The target is an RNA polymerase sigma factor 70 region 4 type 2 domain-containing protein from Sphingobacterium.

Target sequence: MLLDIAIEHDEFSYKELSDQLDGLLARLPIKTRAIFIMSREDDLSYKQIAKKMNLSIKSVEYHISKVLNKLRKAL

Starting nanobody, numbered sequentially: QVQLVESGGGSAQPGGSLRLSCAVSGSPGILLRMGWFRQAPGKQRELVARIGSLRGTINYADSVKGRFTISRDNGWNTVYLQSNSLKPEDSAVYYCNVRLLGLRDLGKYDYWGQGTQVTVSS

Backbone model:
């Protein structure tokens, strides 16, 4: 678990933690991954993502919830 | 308790170079972005350079394109700003900024360094 790695070491590589997230995200459909990155890295609101991806806001929420559920299990 | 420690600031002549460093340590988290901002007296803080972790996208302010280069070490524990062809208008306090995704709440958290002064003589 990412948290267990960080707690067990005084020093850690942020790249290692980010690589593990990237590996988890790679298992998701391309659209779902893109929506998550827009929300977390790019700071787009759900409305902005919906407009950009030509989706409803509820569809964006669904994609984000899928990622968050997967991450909660892995983290 | 994420800690950001900037170094490498100082004085330079026009046309000179400085290399800024920012060491990131402390609490665990997933690094989403690393970057440099600057603030001159009487002005608002402005983005200088930023690198995103997931897409690897690098963004520069127009005023520094071709002169400044952002990079990081292999572990992403240090971010650098190589500042070449310095001009008096580059004089400012330079701040390191990182954004983490919290491991427990998956929230976005921005952290800032204390700043390092860069002064280019006119």
């Amino acid at each position: 678990m990412l948290l267990d790695i960080a707690i067990e070491h005084d020093e850690f590589s942020y790249k290692e933690l980010s690589d593990q997230l990237d590996g988890l995200l790679a298992r998701l459909p391309i659209k779902t991954r893109a929506i998550f990155i827009m929300s977390r890295e790019d700071d787009l609101s759900y409305k902005q993502i919906a407009k950009k991806m030509n989706l409803s806001i509820k569809s964006v929420e669904y994609h984000i919830s899928k990622v968050l559920n997967k991450l909660r299990k892995a983290l | 308790q994420v800690q950001l420690v900037e170094s490498g600031g100082g004085s330079a002549q026009p046309g000179g170079s400085l290399r800024l460093s920012c060491a990131v340590s402390g609490s665990p988290g997933i690094l989403l972005r690393m970057g440099w901002f600057r603030q001159a007296p009487g002005k608002q803080r402005e983005l200088v350079a930023r690198i995103g972790s997931l897409r690897g996208t690098i963004n520069y302010a127009d005023s520094v394109k071709g002169r400044f280069t952002i990079s990081r070490d292999n572990g992403w524990n240090t971010v650098y700003l190589q500042s070449n062809s310095l001009k008096p208008e580059d004089s400012a306090v330079y701040y390191c900024n990182v954004r983490l995704l919290g491991l427990r709440d998956l929230g976005k958290y921005d952290y800032w360094g204390q700043g390092t002064q860069v002064t280019v003589s006119s």

All structures and binding effects described here come from computation, not experiment.

## Design 1: I30S

Problem: Ile30, in the nanobody's CDR1, packs against the target's helical Ser18 and Leu21. What happens when I30S makes it small and polar?

Solution: Predicted binding is weaker, so the starting sequence remains the working design. Ser30 keeps only Leu21, and the binder's Trp76 loses its packing against the target's Tyr14, Lys15 and Ser18. Isoleucine's bulk probably helps seat this whole patch.

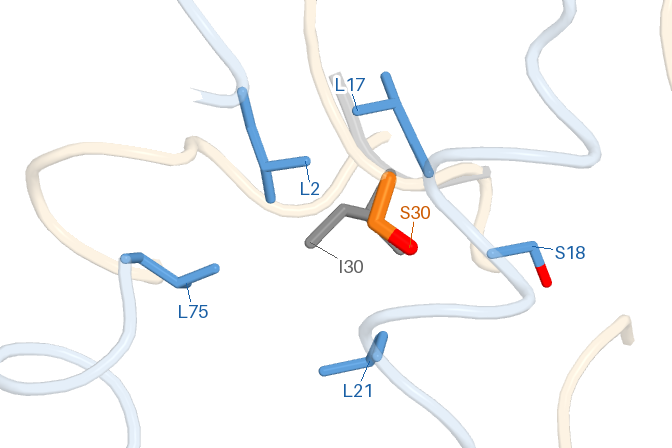
I30S near the target's Ser18 and Leu21, with the old side chain gray, the new one orange and target residues blue. These views use one predicted model apiece and draw its polar contacts as dashes; only those that persist from model to model count as bonds in the text.

## Design 2: L103I

Problem: Leu103 in CDR3 only grazes the target's Leu2 and Leu75. Does the different branching of L103I matter?

Solution: The design scores level, and the swap is dropped. Ile103 rests against the target's Leu3, apparently an even trade of peripheral hydrophobic contacts.

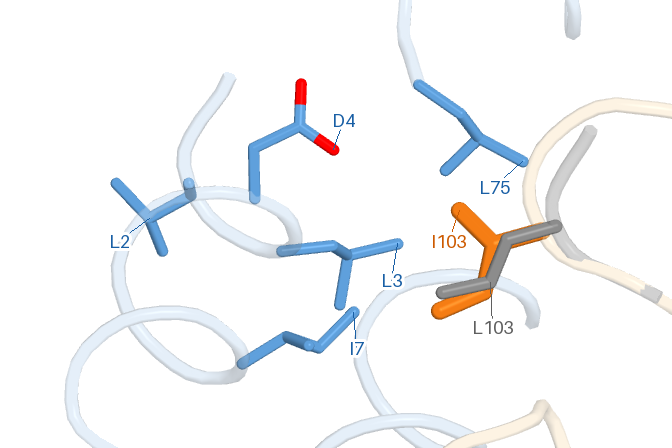
L103I with the target's Leu2, Leu3 and Leu75.

## Design 3: S27L

Problem: Ser27 in CDR1 hydrogen-bonds through its backbone to the target's Tyr14. What does the greasier side chain of S27L do?

Solution: Predicted binding is essentially unchanged, and serine stays. Leu27 and the binder's Asn77 pack against Tyr14, while Gly26 takes over the backbone bond. However, the binder's Val24 leaves Tyr14, and its Pro28 leaves the target's Ala6 and Phe12. Gains and losses seem to cancel.

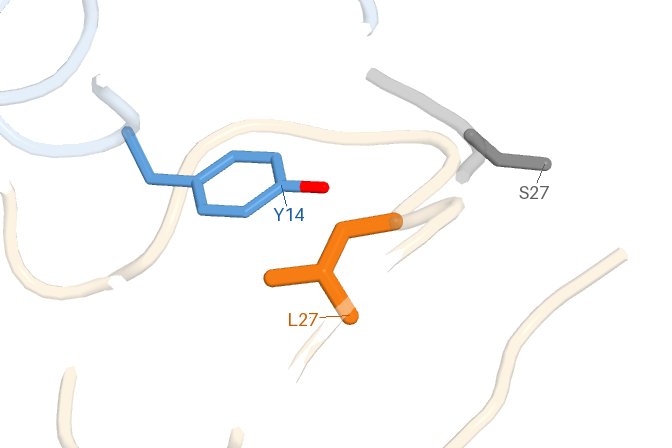
S27L beside the target's Tyr14.

## Design 4: L54P

Problem: Leu54 in CDR2 lies against the target's helical Leu25 and Ile37, and its backbone bonds to Glu41. How does the loop respond to L54P?

Solution: The modelled interface deteriorates, and leucine is retained. Pro54 packs only against the target's Asp22, and the neighbouring Arg55 loses its Ile37 contact and backbone bond to Glu41. Proline has no backbone NH to donate and less hydrophobic reach, both likely costs here.

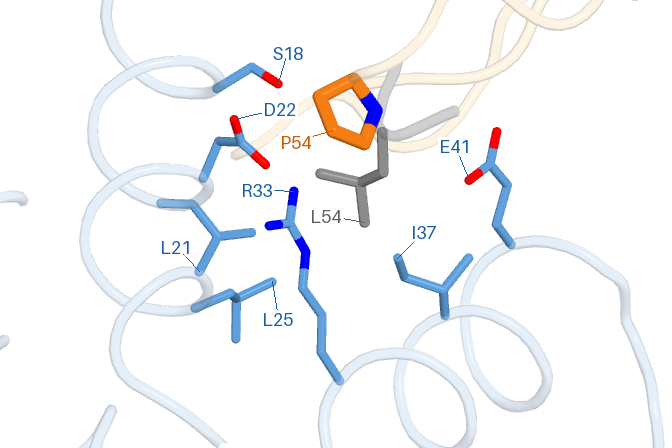
L54P with the target's Asp22, Leu25, Ile37 and Glu41.

## Design 5: R99L

Problem: Arg99 in CDR3 forms a salt bridge with Asp43 in a target loop. What follows when R99L removes the charge?

Solution: It scores about the same as the working design and is not kept. Leu99 merely brushes the target's Arg40, and the binder's Leu100 leaves Tyr14. The bridge may be dispensable because the binder's Arg33 also pairs with Asp43.

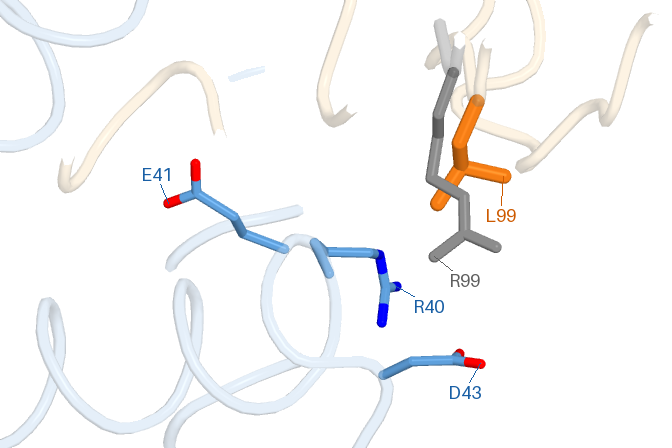
R99L near the target's Arg40 and Asp43.

## Design 6: R55L

Problem: Arg55 in CDR2 packs against the target's Ile37, bonds through its backbone to Glu41 and forms a salt bridge with Asp42. How does the hydrophobic swap R55L compare?

Solution: There is no clear predicted gain or loss, so arginine stays. Leu55 retains only the Ile37 contact. Arginine's polar interactions seem to contribute little overall, perhaps because ordering a long, flexible side chain has a cost.

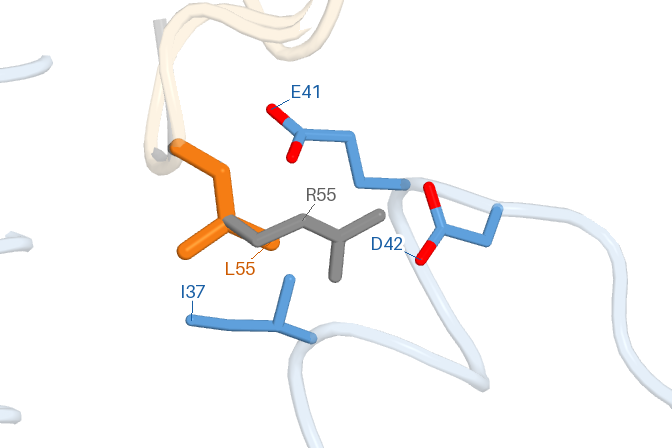
R55L with the target's Ile37, Glu41 and Asp42.

## Design 7: R55S

Problem: R55S puts a short, polar residue in place of the same arginine, which touches the target's Ile37, Glu41 and Asp42. What is the effect?

Solution: Predicted binding is stronger, and this becomes the working design. Ser55 gives up Ile37 and Asp42 but keeps the backbone bond to Glu41 and adds a side-chain hydrogen bond to it. A compact hydroxyl probably suits this glutamate better than either arginine or leucine does.

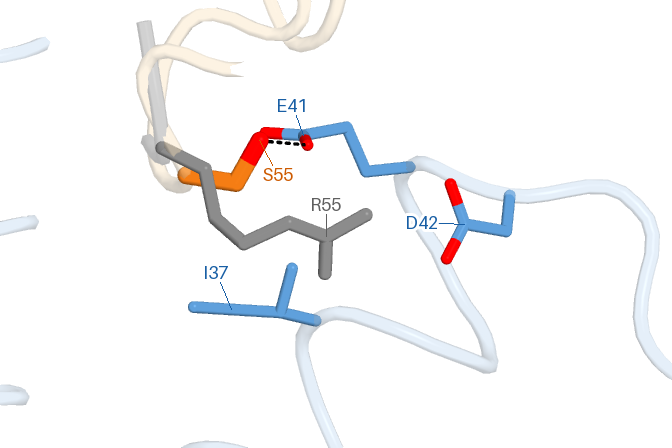
R55S with the target's Ile37, Glu41 and Asp42.

## Design 8: P28L

Problem: Pro28 in CDR1 packs against the target's Ala6 and Phe12. With Ser55 now in place, what does P28L change?

Solution: The design scores level and is set aside. Leu28 touches the same residues, and the binder's Leu54 picks up the target's Asp22. Either hydrophobic side chain appears to serve equally.

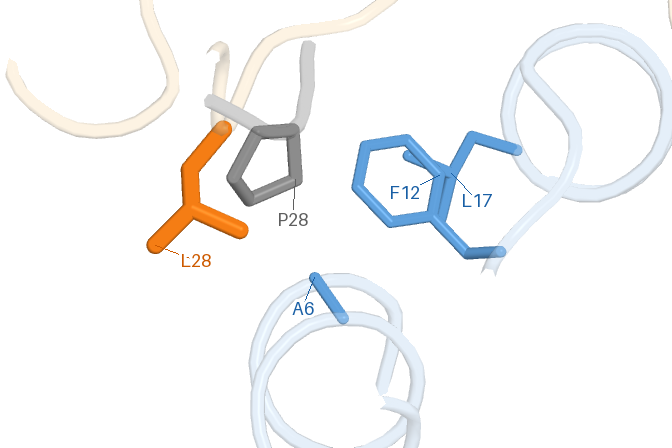
P28L with the target's Ala6 and Phe12.

## Design 9: L101Y

Problem: Leu101 in CDR3 packs against the target's helical Arg40. How does the aromatic ring of L101Y fare there?

Solution: It is a poorer predicted binder, so leucine remains. Tyr101 packs against the target's Phe36 and Arg40 and hydrogen-bonds to Arg40, while the binder's Leu106 loses its backbone bond to that arginine. The larger ring may disturb how CDR3 sits, despite its added contacts.

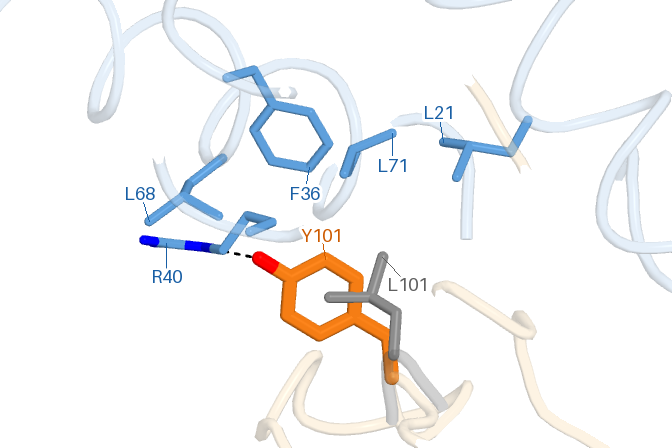
L101Y with the target's Phe36 and Arg40.

## Design 10: K108W

Problem: Lys108 in CDR3 hydrogen-bonds to the backbone of the target's Ser39 and lies against Arg40. What comes of trading charge for bulk with K108W?

Solution: Predicted binding holds steady, and the swap is not adopted. Trp108 keeps the Arg40 packing but not the Ser39 bond, and the binder's Leu106 loses its bond to Arg40. New packing may compensate: the binder's Leu54 reaches Asp22 and Phe36, and its Leu103 settles against Leu2.

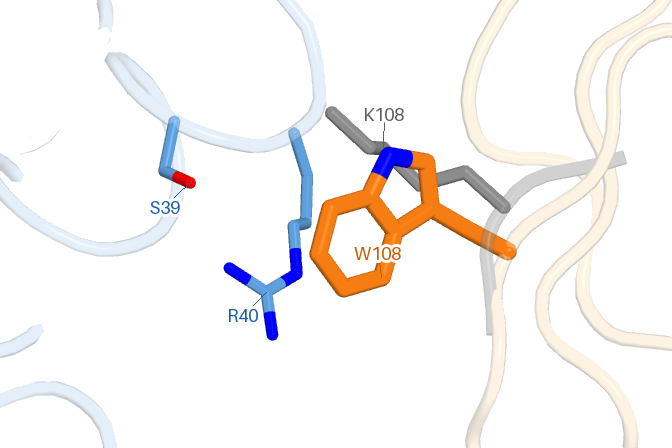
K108W with the target's Ser39 and Arg40.

## Design 11: S53T

Problem: Ser53 in CDR2 bonds through its backbone to the target's Glu41. Does the extra methyl group of S53T register?

Solution: The modelled interface is about as good as before, and serine stays. Thr53 makes the same bond, as one might expect of a main-chain interaction.

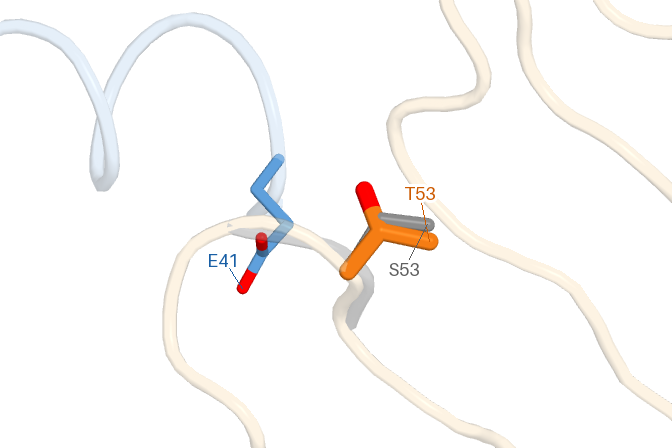
S53T beside the target's Glu41.

## Design 12: R99Q

Problem: In the working design, the binder's Arg99 bonds to the backbone of the target's Arg40 as well as pairing with Asp43. What does the neutral, polar swap R99Q do?

Solution: The result is a predicted loss, and arginine is retained. Gln99 hardly reaches either residue. The binder's Lys108 now pairs with Asp43, while its Leu106 loses the bond to Arg40. The missing bonds might be responsible, but leucine's earlier neutral result warns against blaming the salt bridge alone.

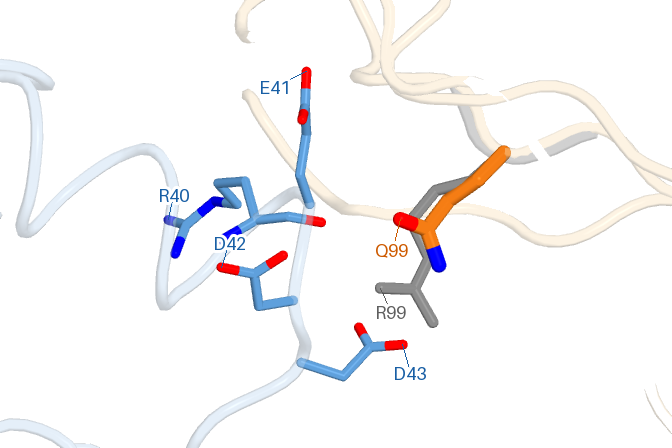
R99Q near the target's Arg40 and Asp43.

## Design 13: S27K

Problem: The binder's Ser27 still bonds through its backbone to the target's Tyr14. Does the positive charge of S27K make a difference?

Solution: It scores on a par with the working design and is dropped. Lys27 preserves the backbone bond. Taken with the leucine result, this suggests that the side chain here matters little.

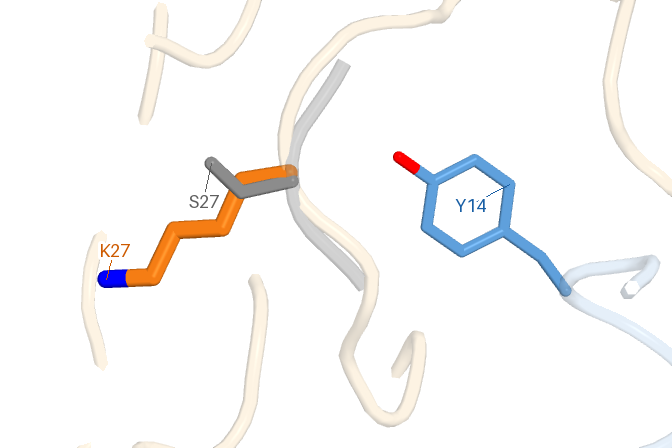
S27K beside the target's Tyr14.

## Design 14: R99L

Problem: R99L returns, now with Ser55 present and the binder's Arg99 bonded to the target's Arg40 and Asp43. What happens in this setting?

Solution: Predicted binding is again about the same, and Arg99 stays. Leu99 only skims both residues, and the binder's Lys108 pairs with Asp43. The binder's Leu31 and Leu106 lose their backbone bonds to Ser18 and Arg40, respectively. These contacts do not explain why leucine is tolerated when glutamine is not.

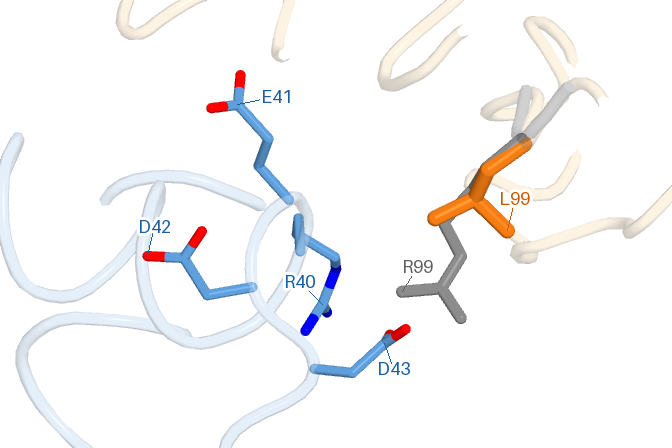
R99L with the target's Arg40 and Asp43.

## Design 15: R33E

Problem: Arg33 in the binder's CDR1 packs against the target's Glu41, bonds to its backbone and forms a salt bridge with Asp43. What does the charge reversal R33E bring?

Solution: It scores below the working design and is discarded. Glu33 makes only glancing contact with Glu41, and the binder's Leu106 loses its bond to Arg40. Although the binder's Lys108 pairs with Asp43 and its Arg99 packs against it, a carboxylate facing the acidic Glu41, Asp42 and Asp43 is probably repelled.

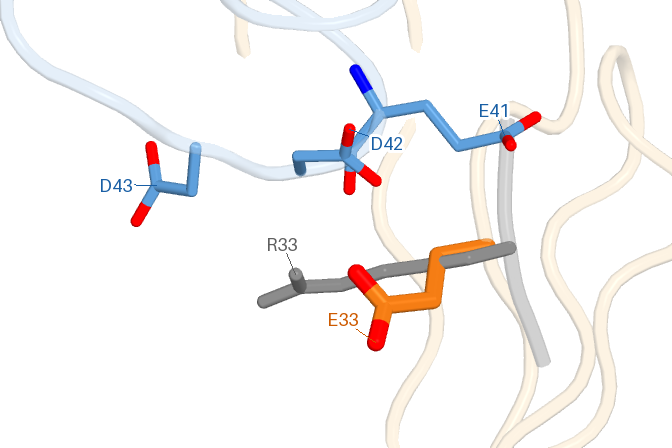
R33E with the target's Glu41, Asp42 and Asp43.

## Design 16: P28G

Problem: P28G removes the CDR1 proline ring that rests against the target's Ala6 and Phe12. How does a residue with no side chain perform?

Solution: The modelled interface improves, and the swap is carried forward. Gly28 just brushes the target's Tyr14, and the backbone bond to that tyrosine passes from the binder's Ser27 to Gly26. The binder's Leu54 gains Asp22, and its Leu101 gains Phe36. Since leucine at position 28 brought no gain, glycine's particular flexibility may be what lets the nanobody settle more favorably.

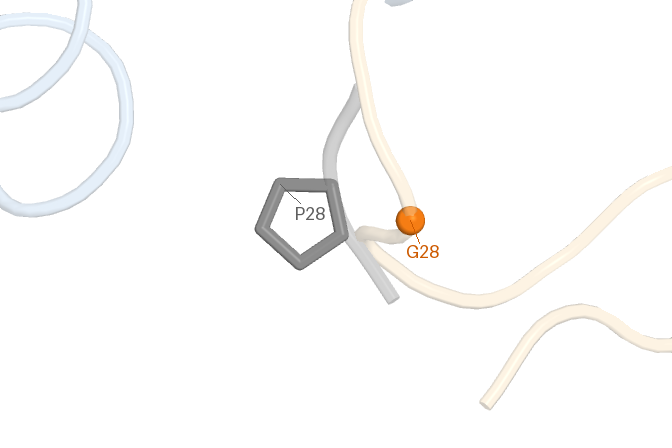
P28G, with the old binder laid onto the new pose and no target residue close enough to be drawn.

## What the target wants

The best design combines R55S and P28G. It is a far better predicted binder than the starting nanobody, with a confidently modelled interface.

Final sequence: QVQLVESGGGSAQPGGSLRLSCAVSGSGGILLRMGWFRQAPGKQRELVARIGSLSGTINYADSVKGRFTISRDNGWNTVYLQSNSLKPEDSAVYYCNVRLLGLRDLGKYDYWGQGTQVTVSS

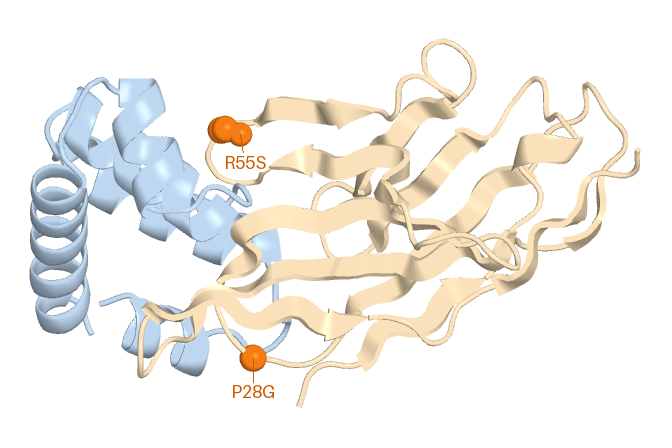
The whole final complex, with the target pale blue, the binder pale orange and side chains that differ from the start shown as orange spheres.

Along the target's helices, the predictions favor aliphatic side chains: Ile30 against Leu17, Ser18 and Leu21; Leu54 against Leu21, Leu25 and Ile37; and Leu101 against Phe36 and Arg40. The binder's Leu31 and Trp76 also cover Tyr14, and its Leu106 meets Leu68 and Leu71, though no swap tests these positions.

At the target's acidic stretch, the predictions favor a positive Arg33 facing Asp43, supported in the model by the binder's Arg50 and Arg99. The target's Glu41 takes backbone bonds from binder residues 53 to 55, with a small hydroxyl preferred at 55. Glycine is favored at binder position 28, while 27, 53, 103 and 108 tolerate the swaps tried.

The predictions argue against serine at binder position 30, a negative charge at 33, proline at 54, glutamine at 99 and tyrosine at 101.